Scientist: The target is a bacterial MerR family transcriptional regulator.

Target sequence: MTKQQHRIEITTLCRHYQVERTFFSLLSDIGLIETITIQDSLYVDETDIRLIDKIIRLHRELNINPEGIDVIINLLDRIDDLEQQLTASQNRLGLYENN

Starting binder: SDEREEIMERFRRLKEELIDKADPDSPLGIQIRITLASIYYVITINNNPEAREDAREHMIRIMEDALRRTDDPDVREMVRQQARLLGLELDD

Predicted structure:
């Protein structure tokens, strides 16, 4: 079970999403994703694929540059947390287990 | 589950559900509204250069109104942190 079996080369992602390699380099430079260089090739961890898909969709659907995507992702994470807090608050009121 | 759902469709659904469920004057209601408004602001300024100044003024008014609605120090700090994240200066 080597670490290399859990990584995907950036060129594969470039072909799949039809984006240039420089897009991923910029994401790495701003710290939104982590890349690993192995023998002059760039890789990402397979567990980051969901994040990358979200980033690409944001970029395409909203026409937002990577810096704006970073802000949007932060805001979406916050709204998810607030949704969980709202649900937890409503559950503590016992609205669904009234016996 | 929600993996294939479009981000904007998920956001729109959350906006409709969360805004209707949360008391606008409660700590959670204020935080939800500020966060959703901030998302629209970022989208607007990236896509509509002509609207950037109006969007900035509108977002500032939303944040300042939120600060008037609550004395909760954690909520007030969140609003100020959000303004800093967006590069906005509030009068408070």

Colleague: Every structure and binding effect discussed here is inferred by computation, not observed.

Scientist: The first round is Ile43Met, in the binder's second helix, where isoleucine rests against target Leu62. What happens?

Colleague: Predicted binding is far weaker, and the binder can't be placed reliably. A long, flexible methionine may fit beside Leu62 less well than a compact, branched side chain. The starting design remains the running best.

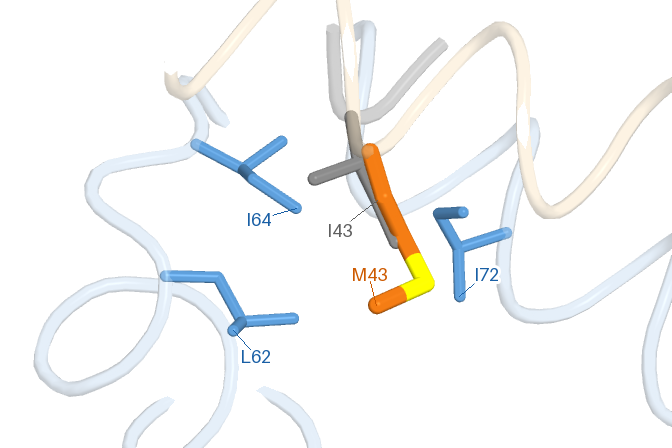
Ile43Met near target Leu62, Ile64 and Ile72, with the old side chain gray, the new one orange and target residues blue. Throughout, dashed lines are the polar contacts of just the one model drawn; the text goes by what most predictions agree on, which may be fewer bonds.

Scientist: What about Leu18Phe, in the first helix? The leucine touches target Ile79 and Glu83.

Colleague: It scores below the running best and is dropped. Phenylalanine finds no consistent partner, and binder Met8 and Met78 lose target Leu62 and Arg78, although binder Glu3 and Arg4 gain contacts. The ring may be bulky enough to shift the pose.

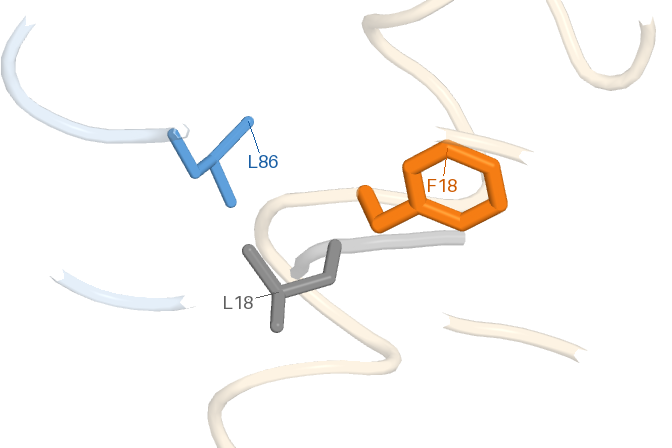
Leu18Phe near target Leu86, with the old binder laid onto the new pose.

Scientist: Next come Glu5Asp, Met8Ile and Ile39Gly. Those residues respectively graze target Arg57, meet Leu62 and lie against Leu75.

Colleague: Predicted affinity decreases sharply, with no trustworthy pose, so none is kept. Glycine removes a hydrophobic side chain and tends to loosen helices, making it a suspect, but the three effects can't be separated.

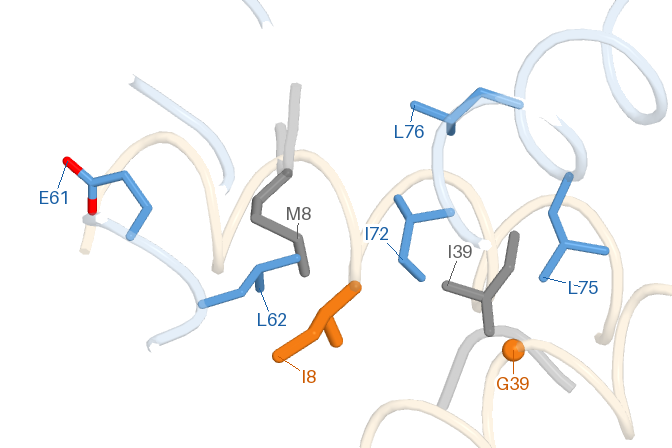
Ile39Gly and Met8Ile with target Glu61, Leu62, Ile72, Leu75 and Leu76.

Scientist: And Leu85Arg? That leucine, in the binder's fourth helix, contacts target Val71.

Colleague: It is predicted to destabilize the complex severely and is discarded. No dependable arrangement emerges. A long, charged side chain probably makes a poor partner for the nonpolar valine.

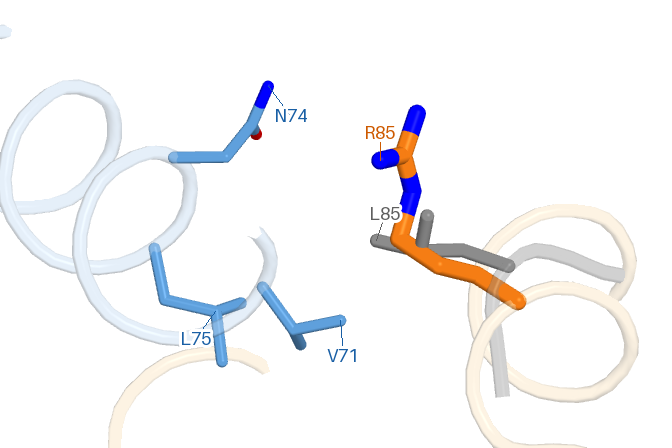
Leu85Arg beside target Val71, Asn74 and Leu75.

Scientist: How do Glu3Ser, Ile32Leu and Arg52Lys fare? Only Ile32 has a steady partner, target Leu82.

Colleague: They come out behind in the prediction and aren't kept. Leu32 retains Leu82, Ser3 brushes target Glu61, and Lys52 stays clear. Binder Phe11 and Lys21 gain contacts, but Met8 loses target Leu62 and Leu18 loses Ile79. Those hydrophobic losses may matter, though no single mutation can be blamed.

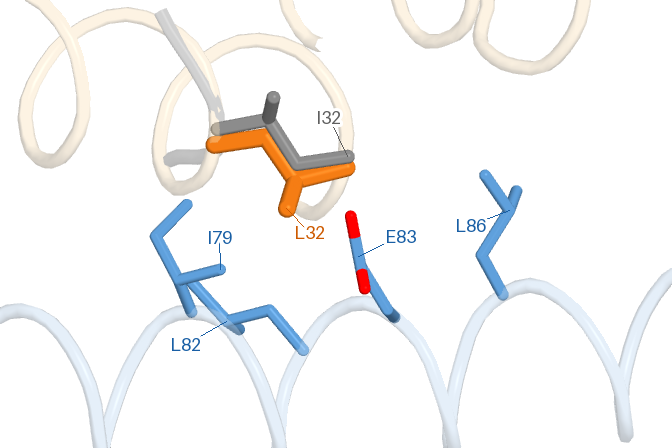
Ile32Leu among target Ile79, Leu82, Glu83 and Leu86.

Scientist: Then Ile30Leu, at a second-helix position with no regular target contact?

Colleague: Predicted binding is stronger, making this the running best. Leu30 doesn't engage the target either, but binder Gln82 now meets target Leu75, and binder Leu85 adds Asn74 and Leu75. Any effect is presumably indirect: leucine favors helices and might adjust how the fourth helix sits.

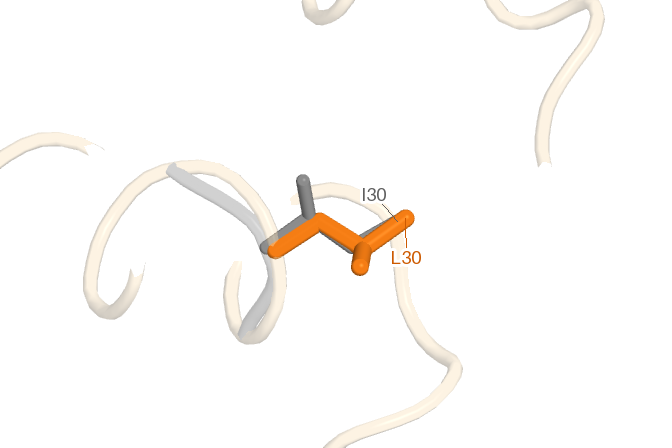
Ile30Leu, with no target residue close enough to be drawn.

Scientist: With Leu30 in place, what of Ala22Ile, Leu28Gln and Ile39Lys? Ala22 touches target Leu86; Leu28 meets Leu82, Gln85 and Leu86; and Ile39 meets Ile72 and Leu75.

Colleague: The set scores far below the running best and is dropped. Its pose is too uncertain to read. Putting polar glutamine and charged lysine against a hydrophobic surface is plausibly costly, though neither is tested alone.

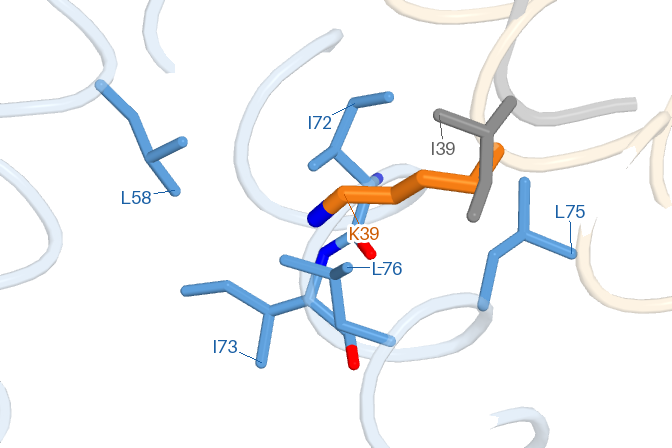
Ile39Lys near target Leu58, Ile72, Ile73, Leu75 and Leu76, with the variant laid onto the earlier design's pose.

Scientist: Now Asn46Gln, late in the second helix. The asparagine sits against Ile64 in a target loop.

Colleague: Predicted affinity increases, and Gln46 joins the running best. It keeps Ile64 and adds hydrogen bonds to both the backbone and side chain of target Asn65. The extra methylene likely brings its amide within reach.

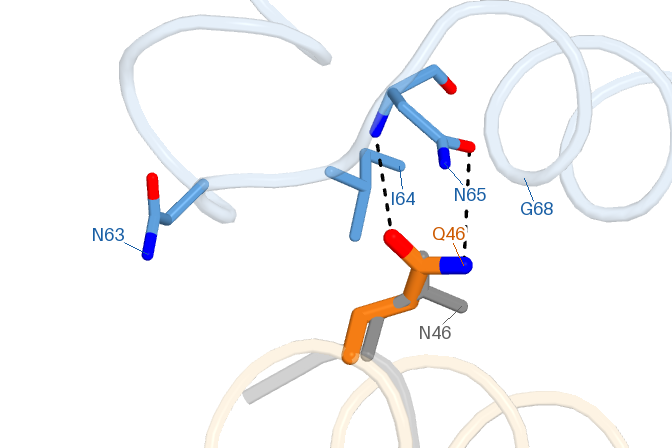
Asn46Gln beside target Asn63, Ile64, Asn65 and Gly68.

Scientist: What does Leu36Arg do, where the binder's leucine leans on target Ile79?

Colleague: Predicted binding is weaker, so leucine stays. Arginine only skims Ile79, and its charge probably suits this nonpolar neighborhood poorly.

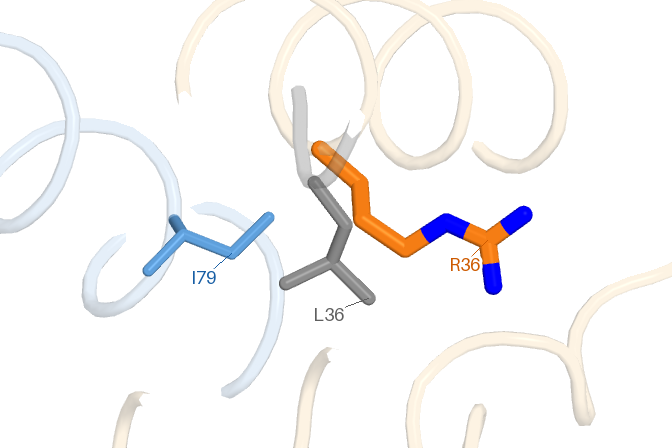
Leu36Arg next to target Ile79.

Scientist: The next round combines Ile7Val, Ile32Leu and Ile43Val. Ile7 contacts target Glu61 and Leu62, Ile32 contacts Leu82, and Ile43 contacts Leu62.

Colleague: Together they are predicted to stabilize the complex, and all enter the running best. Each keeps its partners, while binder Leu18 loses target Ile79 and Lys21 loses Leu86, so the contacts don't explain the gain. Smaller valines might settle better around Leu62, but none of the three can take individual credit. Ile32Leu also appeared in a set that fell behind.

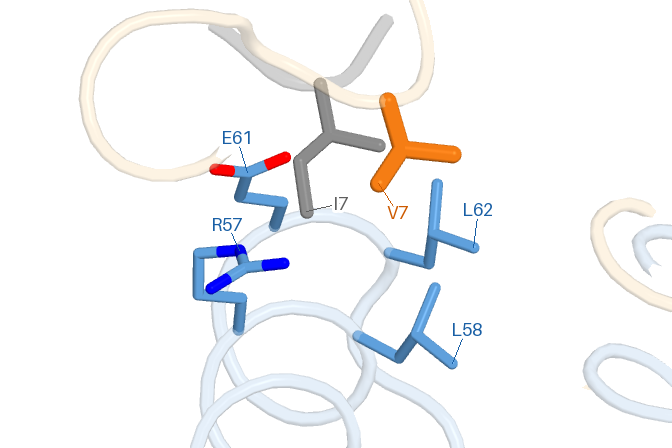
Ile7Val with target Arg57, Leu58, Glu61 and Leu62.

Scientist: What about Glu3Leu, Lys21Tyr and Gln46Tyr? Glu3 grazes target Arg57, Lys21 has a backbone hydrogen bond with Gln90, and Gln46 holds Ile64 and Asn65.

Colleague: That trio comes out far behind in the prediction, without a credible pose, and is set aside. Tyrosine may be too bulky to reproduce glutamine's hydrogen bonds, although the other mutations could contribute.

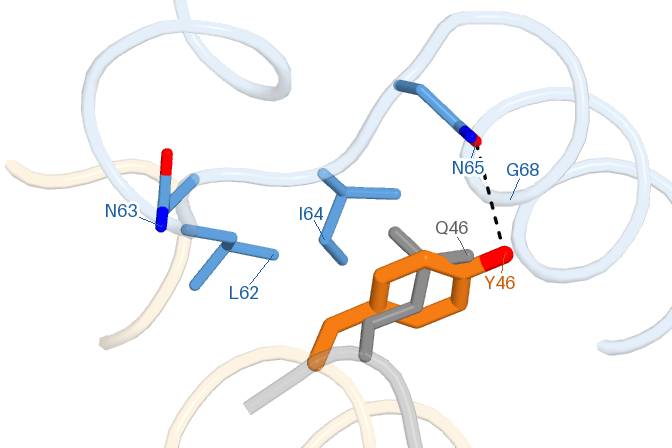
Gln46Tyr near target Leu62, Asn63, Ile64, Asn65 and Gly68.

Scientist: Leu36Arg comes up again, now that Leu36 makes only marginal contact with target Ile79. How does it go?

Colleague: Predicted affinity decreases steeply, and leucine is retained. Arginine's contact is just as marginal, so the interface doesn't explain the drop. Both attempts would fit a role for Leu36 in the binder's own hydrophobic packing.

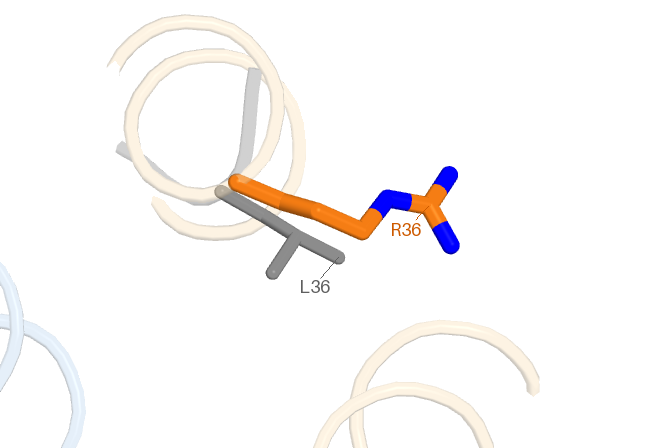
Leu36Arg, with no target residue near enough to be drawn.

Scientist: And Glu6Gln, Ser38Thr and Leu86Lys? Glu6 has no steady partner, Ser38 touches target Leu75, and the binder's Leu86 brushes target Val71 and Leu75.

Colleague: They are predicted to destabilize the complex greatly, and none carries forward. There is no reliable pose to inspect. Threonine could crowd Leu75, or lysine could bring charge into a hydrophobic spot, but the cause stays unresolved.

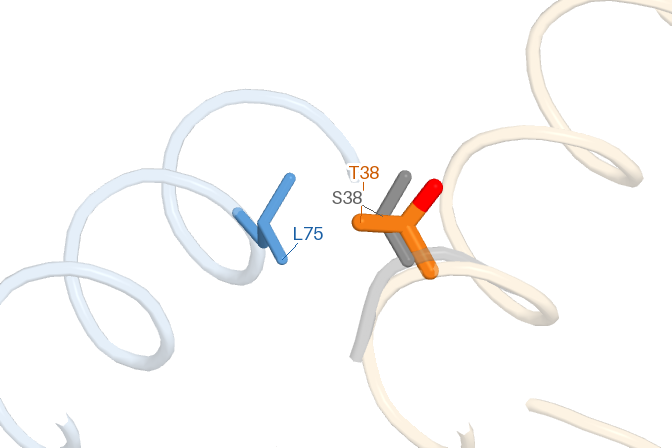
Ser38Thr beside target Leu75.

Scientist: Next is Leu28Ile alone. The leucine spans target Leu82, Gln85 and Leu86.

Colleague: Predicted binding is about the same, so the running best doesn't change. Isoleucine keeps Gln85 and Leu86 but loses Leu82, while binder Ala22 firms up its contact with Leu86. The loss and gain may offset each other.

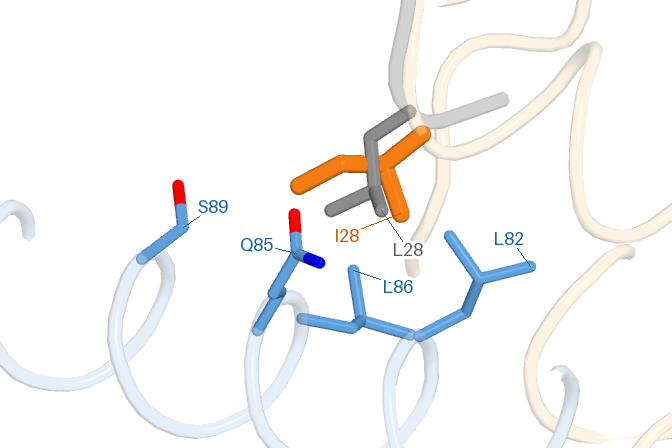
Leu28Ile with target Leu82, Gln85, Leu86 and Ser89.

Scientist: What if Leu28Ile comes with Ala22Leu and Asn48Tyr, both in binder loops? Leu28 has those same partners, Ala22 just reaches target Leu86, and Asn48 has no consistent contact.

Colleague: This scores above the running best and replaces it. Leu22 lies against target Leu86, Ile28 holds Gln85 and Leu86, and Tyr48 has no steady partner. Binder Leu18 also reaches Leu86, Phe11 gains Leu62, and Glu5 forms a backbone hydrogen bond with Arg57. Since Leu28Ile alone was neutral, fuller coverage of Leu86 by Leu22 is a plausible reason, though Tyr48 could contribute.

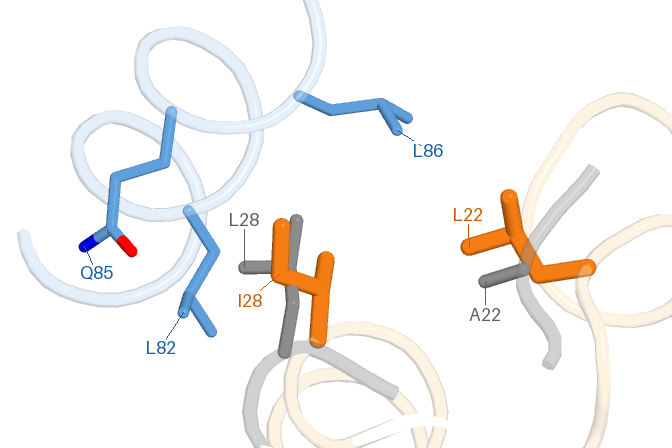
Leu28Ile and Ala22Leu near target Leu82, Gln85 and Leu86.

Scientist: Then Gln46His, replacing the glutamine that contacts target Ile64 and hydrogen-bonds to Asn65's backbone and side chain?

Colleague: Predicted binding is weaker, and glutamine stays. Histidine touches Ile64 and Gly68 and bonds to Asn65's side chain, but misses its backbone. Binder Glu5, Leu32 and Gln81 also lose target Arg57, Ile79 and Arg78, respectively. The rigid ring probably can't match the amide's geometry.

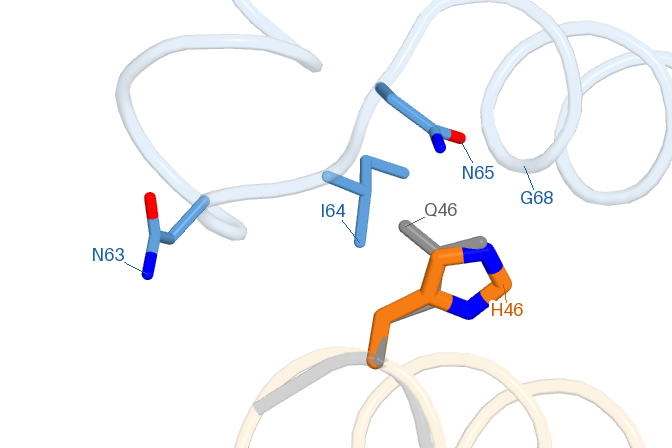
Gln46His beside target Asn63, Ile64, Asn65 and Gly68.

Scientist: And Gln46Glu, at that same contact with target Ile64 and Asn65?

Colleague: It comes out far behind in the prediction and isn't kept. Glutamate still touches Ile64 but makes neither hydrogen bond to Asn65. Binder Glu3 and Arg4 gain target Glu61, while Val7 loses Leu58, and the backbone hydrogen bonds of Glu5 and Val7 disappear. Glutamate has nearly glutamine's shape but is charged and can't donate a hydrogen bond, suggesting that the neutral amide matters.

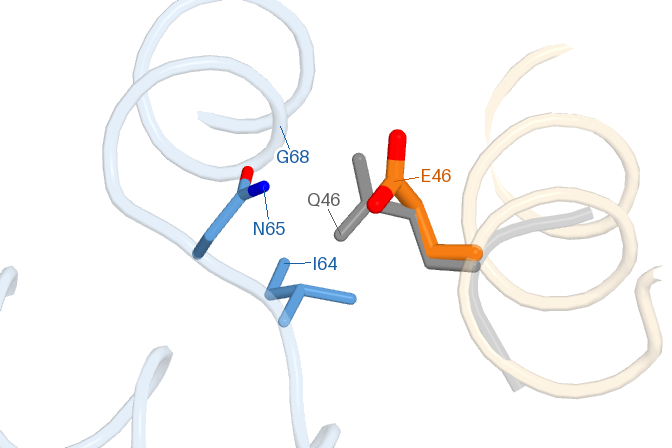
Gln46Glu near target Ile64, Asn65 and Gly68.

Scientist: Which design is best overall?

Colleague: The one carrying Ile7Val, Ala22Leu, Leu28Ile, Ile30Leu, Ile32Leu, Ile43Val, Asn46Gln and Asn48Tyr. Its predicted binding is far stronger than the starting design's, and its interface is modelled with confidence.

Final binder: SDEREEVMERFRRLKEELIDKLDPDSPIGLQLRITLASIYYVVTIQNYPEAREDAREHMIRIMEDALRRTDDPDVREMVRQQARLLGLELDD

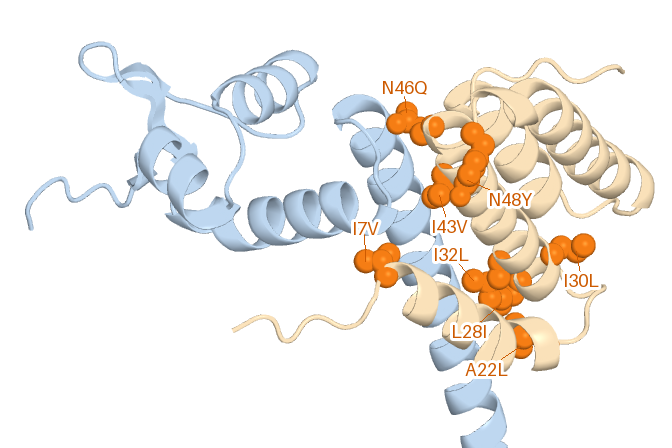
The whole final complex, with the target pale blue, the binder pale orange and side chains that differ from the start as orange spheres.

Scientist: So what does this target want from a binder?

Colleague: The predictions favor a mostly hydrophobic face with well-matched side-chain sizes. Binder Val7, Met8, Phe11 and Val43 gather around target Leu62. Along the second helix, Leu32, Thr35, Ser38, Ile39 and Val42 cover target Ile72, Leu75, Ile79 and Leu82. Binder Leu18, Leu22 and Ile28 surround target Leu86, and binder Leu85 covers Val71 and Leu75.

Polar groups belong where they find partners. The clearest case is glutamine at binder position 46, whose length and neutral amide appear to suit target Asn65 better than asparagine, histidine or glutamate. Binder Asn47 bonds to target Leu62's backbone and to Asn63, Gln81 bonds to Arg78, and Arg4 forms a salt bridge with Asp53. Away from the interface, leucine is favored over isoleucine at binder position 30.

The predictions argue against arginine at binder positions 36 and 85, methionine at 43 and phenylalanine at 18. Less certainly, because they come only in combinations, they also disfavor glycine or lysine at 39, glutamine at 28 and tyrosine at 46.